The starting design is a 70-residue, three-helix minibinder modelled against the regulatory protein RecX from Eubacteriales. None of these binders has been made or assayed: all structures and binding effects are computed.

Target sequence: MMKIKAIESTRSPQGKLRLRFEDDSTMLVLPSVIAELGLYEGIEIPDAAMESVLATAAEASTKERAVRIIAATPVTQRELYHRLVQKGESEENAQKAIDWLLELRLLDDRAVACSVVRSGIAKGYGEARIKQMLFEKRVPKELWQEALEQIPPQDDAIDSFLQKRFRGKIPDRAECRRATDALLRRGHRWSDIKSALGRYAPDEEFED

Starting design: GPTVEEVAEDLMERVRAGDLIAFRALLSYYPYVKHLVRRARDGEERRRLAALARRIKAVLDEAKAEIARR

Backbone model:
């Protein structure tokens, strides 16, 4: 039997309460835990019930961690699940936190997919690199096609890159090769690069 | 430490400012304040806490509506 001697407010940003037991040991809990379990000052908790108290507190703690993650950066459901489990949260509590955030409309995989694609476009990346970014963020494959439709014609991004790199001058063969390698690394297709270089430096074009 | 009212006022202010950490905290605090209403010592304390609970709910409802409009 453990008797709660006091339930004390704290200055925690999460509004956590301090449970003080008769032996002066303490435990920080989210306020909802007090309400869910009907705890009050003077209540005696049987040793058999303490496992339930700890389980309820752990569930609430997983939700708090989930909120801190999504507040810092947009994440998909699967990325959030992975990060919670990797940090030591139970699979059951991780899934409960995700379901709860979905109910609150605070997780949105489609919105994350769109954000990833916009970021890749802003960086001048081609479709292959943007697909890699979607994969790394654990965006479900069924959402890729819709999100990738935002990508403008590759000609615009490649032409912009070449204009900045060459500044209106006609590049030689070595400069074309270096530009090609840079654009390939950015995820642009060879056929699109070849076409753009042909418009920029037509005398360098040759047959393969 | 801080009173229940002081904590709730701080959380409500931060929620109105869009603080997601405060939103989670206030979601947790609302049922706790309702729990305190049920255990109030007298009618004055019960009325004060009940009024606080209503204010918290209004702030939470507005925040939820704002999230839904995104």
């Amino acid at each position: 039997m453990m008797k709660i001697k006091a339930i004390e407010s704290t200055r925690s940003p999460q509004g956590k309460l301090r449970l003080r037991f008769e032996d002066d040991s303490t435990m920080l809990v989210l306020p909802s835990v007090i309400a869910e379990l009907g705890l009050y000052e003077g209540i005696e908790i049987p040793d058999a019930a303490m496992e339930s108290v700890l389980a309820t507190a752990a569930e609430a703690s997983t939700k708090e961690r989930a909120v801190r993650i999504i507040a810092a950066t947009p994440v998909t459901q699967r990325e959030l699940y992975h990060r919670l489990v990797q940090k030591g949260e139970s699979e059951e509590n991780a899934q409960k936190a995700i379901d709860w955030l979905l109910e609150l409309r605070l997780l949105d995989d489609r919105a994350v997919a769109c954000s990833v694609v916009r970021s890749g476009i802003a960086k001048g990346y081609g479709e292959a690199r943007i697909k890699q970014m979607l994969f790394e963020k654990r965006v479900p494959k069924e959402l890729w096609q819709e999100a990738l439709e935002q990508i403008p014609p590759q000609d615009d991004a490649i032409d912009s890159f070449l204009q900045k790199r060459f500044r209106g001058k006609i590049p030689d063969r070595a400069e074309c090769r270096r530009a090609t390698d840079a654009l390939l690394r950015r995820g642009h297709r060879w056929s699109d690069i070849k076409s753009a270089l042909g418009r920029y430096a037509p005398d360098e074009e040759f047959e393969d | 430490g801080p009173t229940v009212e002081e904590v709730a006022e701080d959380l409500m202010e931060r929620v109105r400012a869009g603080d997601l950490i405060a939103f989670r905290a206030l979601l947790s605090y609302y049922p706790y304040v309702k729990h305190l209403v049920r255990r109030a010592r007298d009618g004055e304390e019960r009325r004060r806490l009940a009024a606080l609970a209503r204010r918290i709910k209004a702030v939470l409802d507005e925040a939820k509506a704002e999230i839904a409009r995104r």

Helix 2 supplies most of the interface. Its Leu20, Ile21, Phe23, Arg24 and Leu27 cover a largely nonpolar target surface around Val67, Ala71, Trp100 and Leu106. Further along, binder Ser28 hydrogen-bonds to target Ser32, and binder Tyr32 rests against target Leu17, Pro31 and Ile34. At the edges, binder Pro2 meets target residues 9–11, and Ile67 on helix 3 meets target Arg105 and Leu106. All substitutions below are in the binder, and each is made on the current lead, initially this design.

## Mutant 1: p.Val7Leu

The predicted grip of p.Val7Leu on the target neither tightens nor loosens. Valine and leucine at this helix 1 position both only graze target Ser9 and Thr10, so the extra carbon seems to have little to bury. Binder Pro2 and Arg14 lose some contacts at no evident cost. The lead is unchanged.

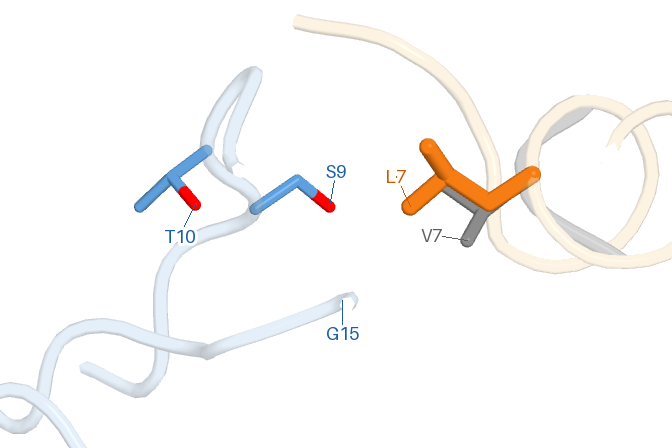
Close-up of p.Val7Leu with target Ser9, Thr10 and Gly15, showing the old side chain in gray, the new one in orange and target residues in blue. Dashes in these pictures mark polar contacts in a single prediction; the discussion ignores those that don't recur across predictions.

## Mutant 2: p.Ala25Asn

The p.Ala25Asn variant is predicted to bind less tightly than the current lead. Ala25, on helix 2, touches target Gln14. Asparagine instead contacts target Pro31 and hydrogen-bonds to Ser32, with the binder in a different pose. The larger polar group may not fit the original arrangement, and alanine stays.

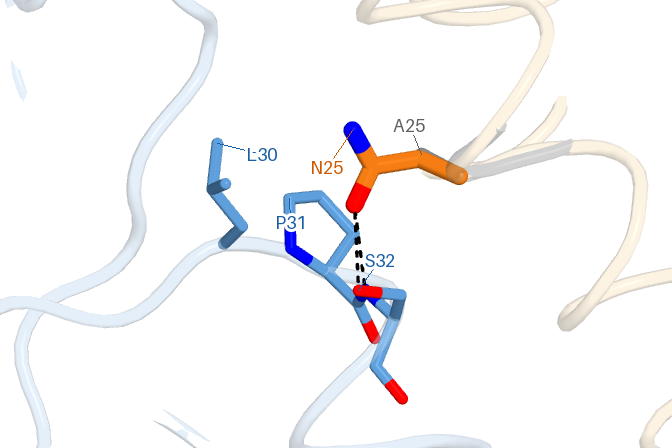
Close-up of p.Ala25Asn with target Leu30, Pro31 and Ser32, the old binder overlaid on the new pose.

## Mutant 3: p.Tyr32His

With p.Tyr32His installed, the design is expected to be a far inferior binder. Histidine keeps tyrosine's contacts with target Leu17 and Pro31 but no longer reaches Ile34. A smaller, more polar ring probably covers this hydrophobic patch poorly. Tyrosine is retained.

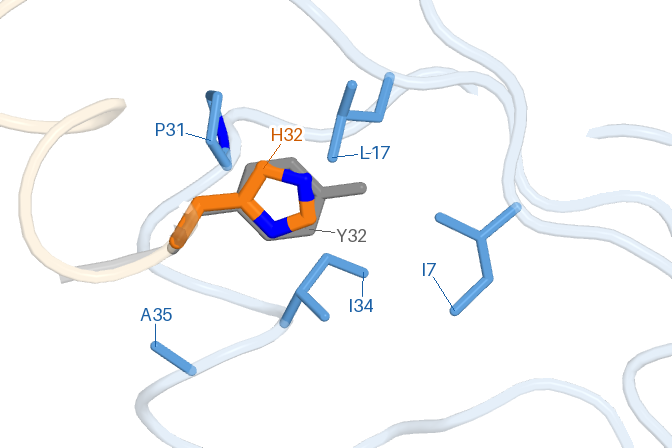
Close-up of p.Tyr32His with target Ile7, Leu17, Pro31, Ile34 and Ala35.

## Mutant 4: p.Arg24Asp

With p.Arg24Asp, the modelled grip probably loosens. Arginine lies against target Val67 and Trp100. Aspartate leaves Val67, forms a salt bridge with target Lys63 and hydrogen-bonds to Trp100, while binder Leu20, Phe23 and Pro31 lose contacts. The new polar bonds may not repay the disturbed packing, and the substitution is dropped.

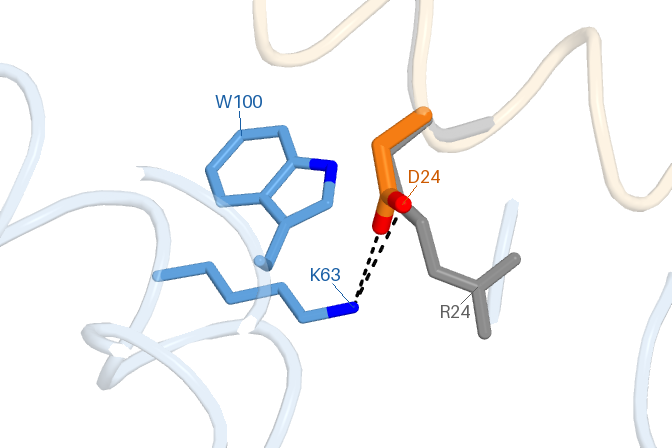
Close-up of p.Arg24Asp with target Lys63 and Trp100, the old binder overlaid on the new pose.

## Mutant 5: p.Ser28Thr

The p.Ser28Thr variant binds less tightly than the current lead in the prediction. Threonine keeps the backbone-to-backbone hydrogen bond with target Ser32 and touches target Pro31, but serine's side-chain hydrogen bonds disappear. Binder Arg24 gains target Lys63, while Phe23 loses target Leu106. Even an added methyl group seems to crowd this spot, so serine stays.

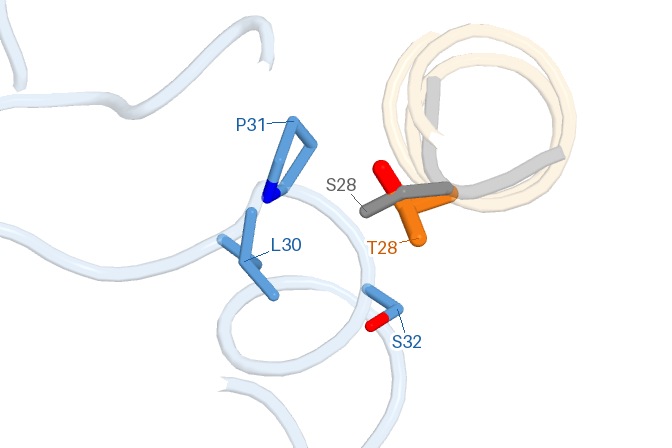
Close-up of p.Ser28Thr with target Leu30, Pro31 and Ser32.

## Mutant 6: p.Ile21Phe

Installing p.Ile21Phe gives an inferior predicted binder. Phenylalanine keeps isoleucine's contacts with target Val67 and Arg68 and adds Ala71, but binder Ile67 loses target Arg105. The bulky ring may shift how the helices sit, though the contacts do not settle the cause. Isoleucine is kept.

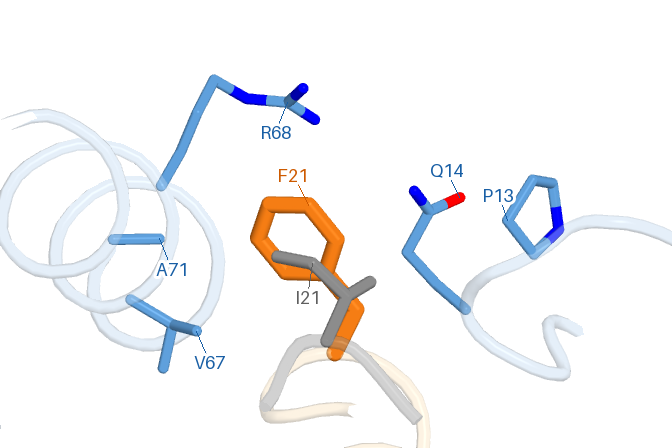
Close-up of p.Ile21Phe with target Pro13, Gln14, Val67, Arg68 and Ala71.

## Mutant 7: p.Tyr32Pro

The computed grip of p.Tyr32Pro loosens sharply, and the mutant cannot be placed reliably on the target. Proline removes the ring that covers target Leu17, Pro31 and Ile34. It also lacks a backbone NH and may distort helix 2 directly after the binder's own Pro31. It is discarded.

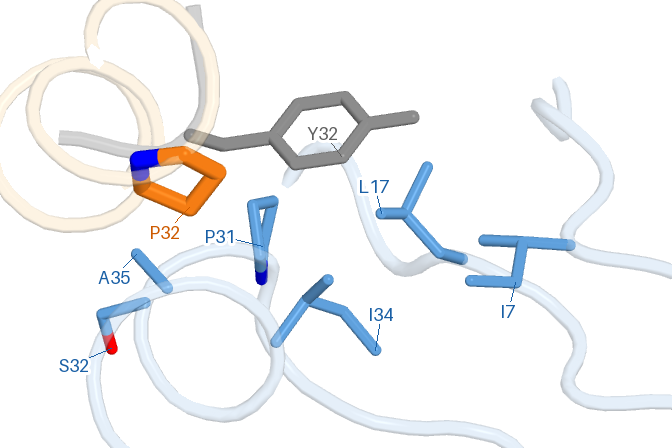
Close-up of p.Tyr32Pro overlaid on the earlier design's pose, with target Ile7, Leu17, Pro31, Ser32, Ile34 and Ala35.

## Mutant 8: p.Ser28Trp

The p.Ser28Trp variant is expected to bind far less tightly than the current lead. No dependable binding arrangement emerges. Serine sits close enough to target Ser32 for their backbones to hydrogen-bond, which probably leaves no room for an indole ring. The lead stands.

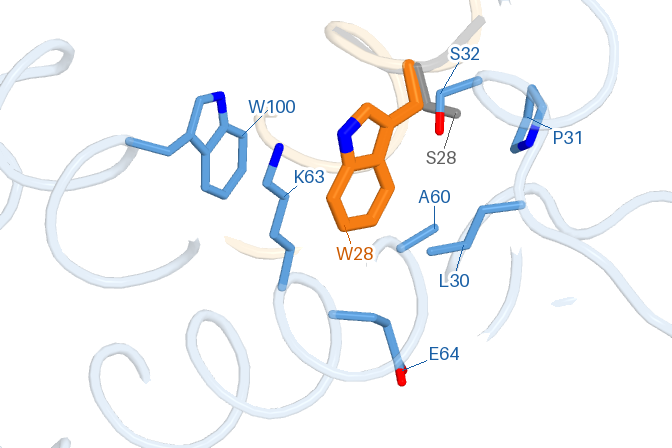
Close-up of p.Ser28Trp with target Leu30, Pro31, Ser32, Ala60, Lys63, Glu64 and Trp100.

## Mutant 9: p.Tyr32Ser

With p.Tyr32Ser in place, the design is predicted to be a much poorer binder, and its position on the target is uncertain. Serine offers a hydroxyl and is less disruptive to a helix than proline, yet it cannot span target Leu17, Pro31 and Ile34. This points to the missing ring as the main problem. Tyrosine stays.

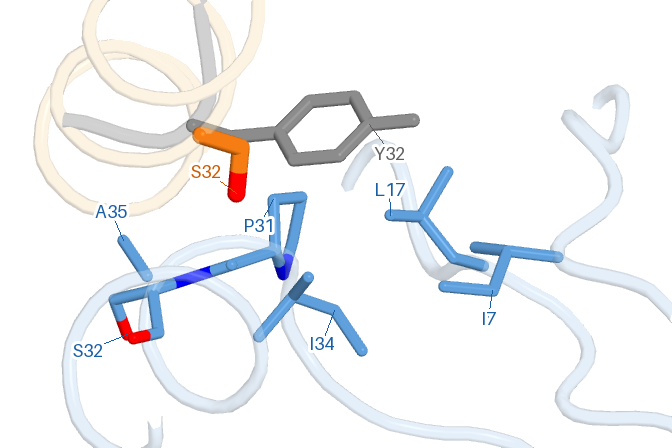
Close-up of p.Tyr32Ser overlaid on the earlier design's pose, with target Ile7, Leu17, Pro31, Ser32, Ile34 and Ala35.

## Mutant 10: p.Ser28Asn

The modelled grip of p.Ser28Asn loosens greatly. Asparagine still hydrogen-bonds to target Ser32 and touches target Pro31, but the side-chain bond to the Ser32 backbone is gone, and binder Ile67 loses target Arg105. Polarity alone appears insufficient here, with serine's small size and exact geometry also mattering. Serine is retained.

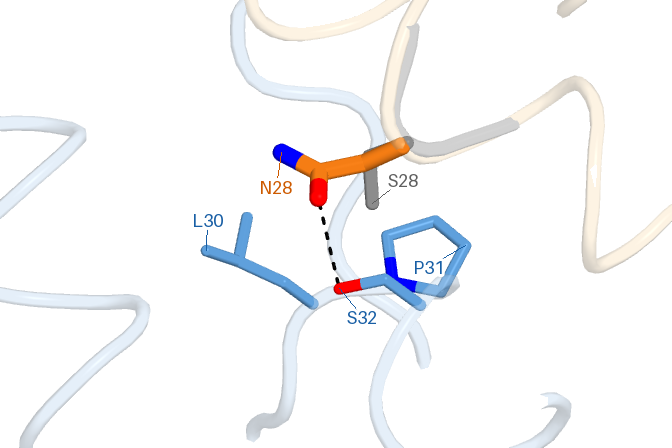
Close-up of p.Ser28Asn with target Leu30, Pro31 and Ser32.

## Mutant 11: p.Ala22Gly

The p.Ala22Gly variant is predicted to bind more tightly than the current lead. Neither residue at this helix 2 position touches the target consistently, and the only addition is a contact between binder Arg14 and target Pro13. Glycine usually destabilizes helices, and the contacts do not really explain the gain. This mutant becomes the current lead.

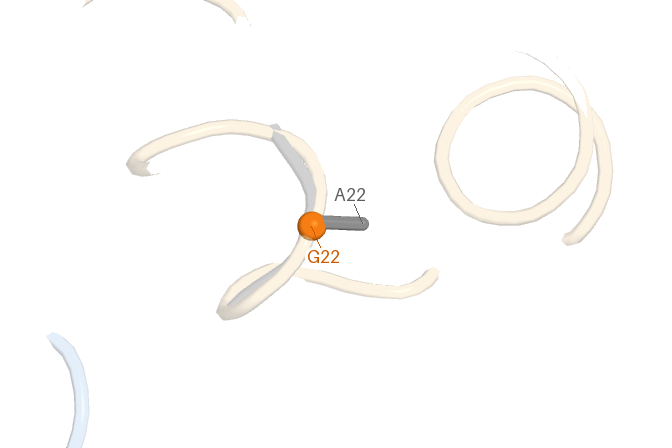
Close-up of p.Ala22Gly, with no target residue near enough to be drawn.

## Mutant 12: p.Arg24Gly

With p.Arg24Gly added, the design is expected to be a superior binder. In the lead, Arg24 hydrogen-bonds to the backbone of target Ala60 and touches Glu64, Val67 and Trp100. Glycine makes no lasting contact, but binder Leu27 gains target Leu104, and Ile21 trades target Val67 for Ala71. Removing the side chain may let its hydrophobic neighbours settle better, without the charged group that aspartate brings. The new lead carries both glycines.

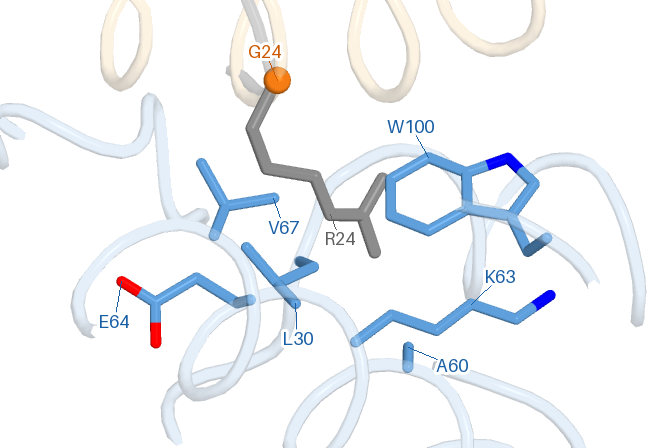
Close-up of p.Arg24Gly with target Leu30, Ala60, Lys63, Glu64, Val67 and Trp100.

## Mutant 13: p.Pro2Met

The predicted grip of p.Pro2Met is essentially unchanged. In the N-terminal loop, methionine keeps the backbone hydrogen bond to target Ser9 but loses proline's packing against Ser9, Thr10 and Arg11, while binder Ile21 regains target Val67. That loop packing seems to contribute little. The lead keeps proline.

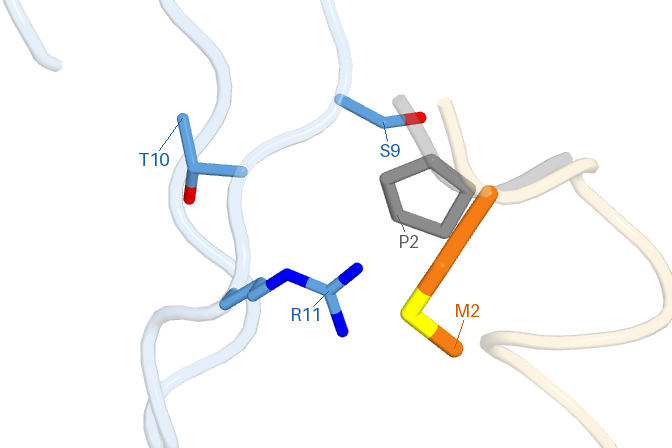
Close-up of p.Pro2Met with target Ser9, Thr10 and Arg11.

## Mutant 14: p.Tyr32Arg

The p.Tyr32Arg variant is computed to bind far less tightly than the current lead and finds no convincing placement. Arginine is long, but it is flexible and charged, probably a poor substitute for a flat ring over target Leu17, Pro31 and Ile34. It is not carried forward.

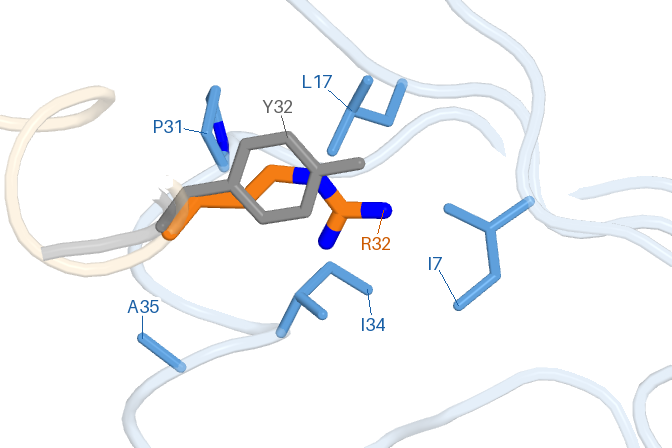
Close-up of p.Tyr32Arg overlaid on the earlier design's pose, with target Ile7, Leu17, Pro31, Ile34 and Ala35.

## Mutant 15: p.Pro2His

Installing p.Pro2His gives an equivalent predicted binder. Histidine preserves the backbone bond to target Ser9 and the contacts with Ser9 and Arg11, loses Thr10, and adds a hydrogen bond to Arg11. As with methionine, side-chain identity seems to matter little at this edge. The lead is unchanged.

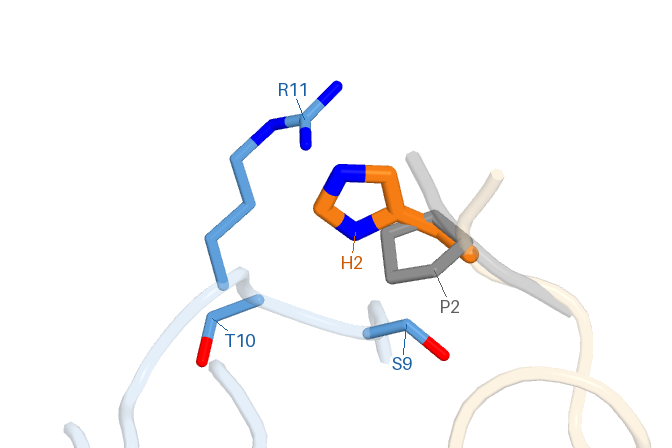
Close-up of p.Pro2His with target Ser9, Thr10 and Arg11.

## Mutant 16: p.Lys64Gln

With p.Lys64Gln, the modelled grip stays about the same. Lysine, on helix 3, only brushes target Leu104, whereas glutamine lies against it and hydrogen-bonds to its backbone. A peripheral bond like this may simply replace one to water. Lysine stays.

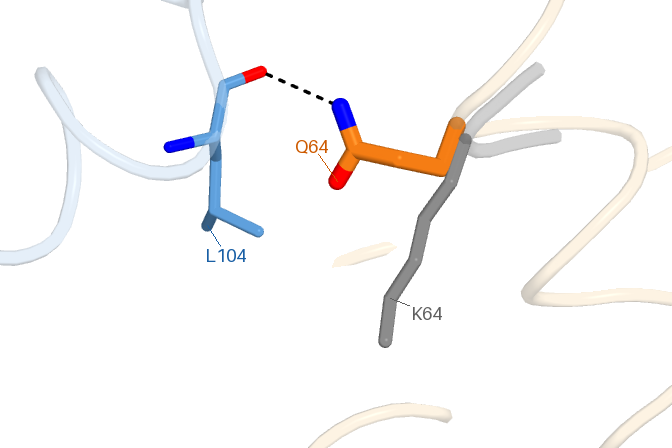
Close-up of p.Lys64Gln with target Leu104.

## Final design and target preferences

The best design overall is mutant 12, carrying p.Ala22Gly and p.Arg24Gly. It is predicted to bind far better than the start, with a confidently modelled interface.

Final design: GPTVEEVAEDLMERVRAGDLIGFGALLSYYPYVKHLVRRARDGEERRRLAALARRIKAVLDEAKAEIARR

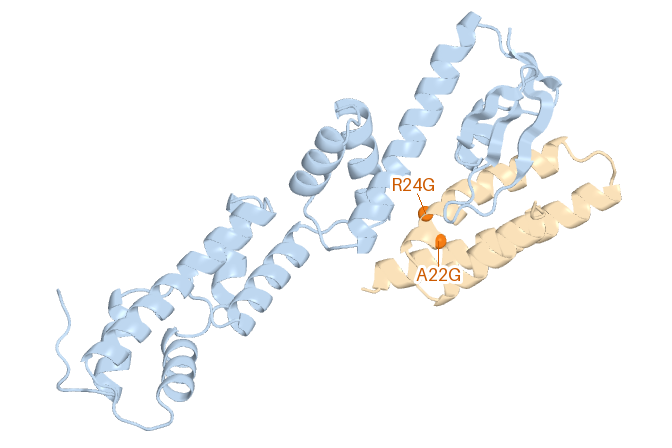
The whole final complex, with the target in pale blue, the binder in pale orange and the positions changed from the start as orange spheres.

The predictions favor a helix 2 anchored by Tyr32 and Ser28. Binder position 32 appears to need a large aromatic ring over target Leu17, Pro31 and Ile34, as histidine, proline, serine and arginine all fare far worse. Position 28 suits a small hydroxyl side chain bonding to target Ser32, and every larger residue tried is disfavored.

Binder Leu20, Ile21, Phe23, Leu27 and Ile67 provide hydrophobic cover around target Ile70, Ala71, Trp100, Leu104 and Leu106. Only position 21 is varied among these, and isoleucine is preferred to phenylalanine. Nearby, the predictions favor glycine at 22 and 24 and alanine over asparagine at 25. Binder positions 2, 7 and 64 tolerate the substitutions tried without benefit.

The main things to avoid are extra bulk at 21, 25 and 28 and loss of the tyrosine ring at 32. Aspartate at 24 is probably unhelpful too, and new polar bonds alone are no guarantee of better predicted binding.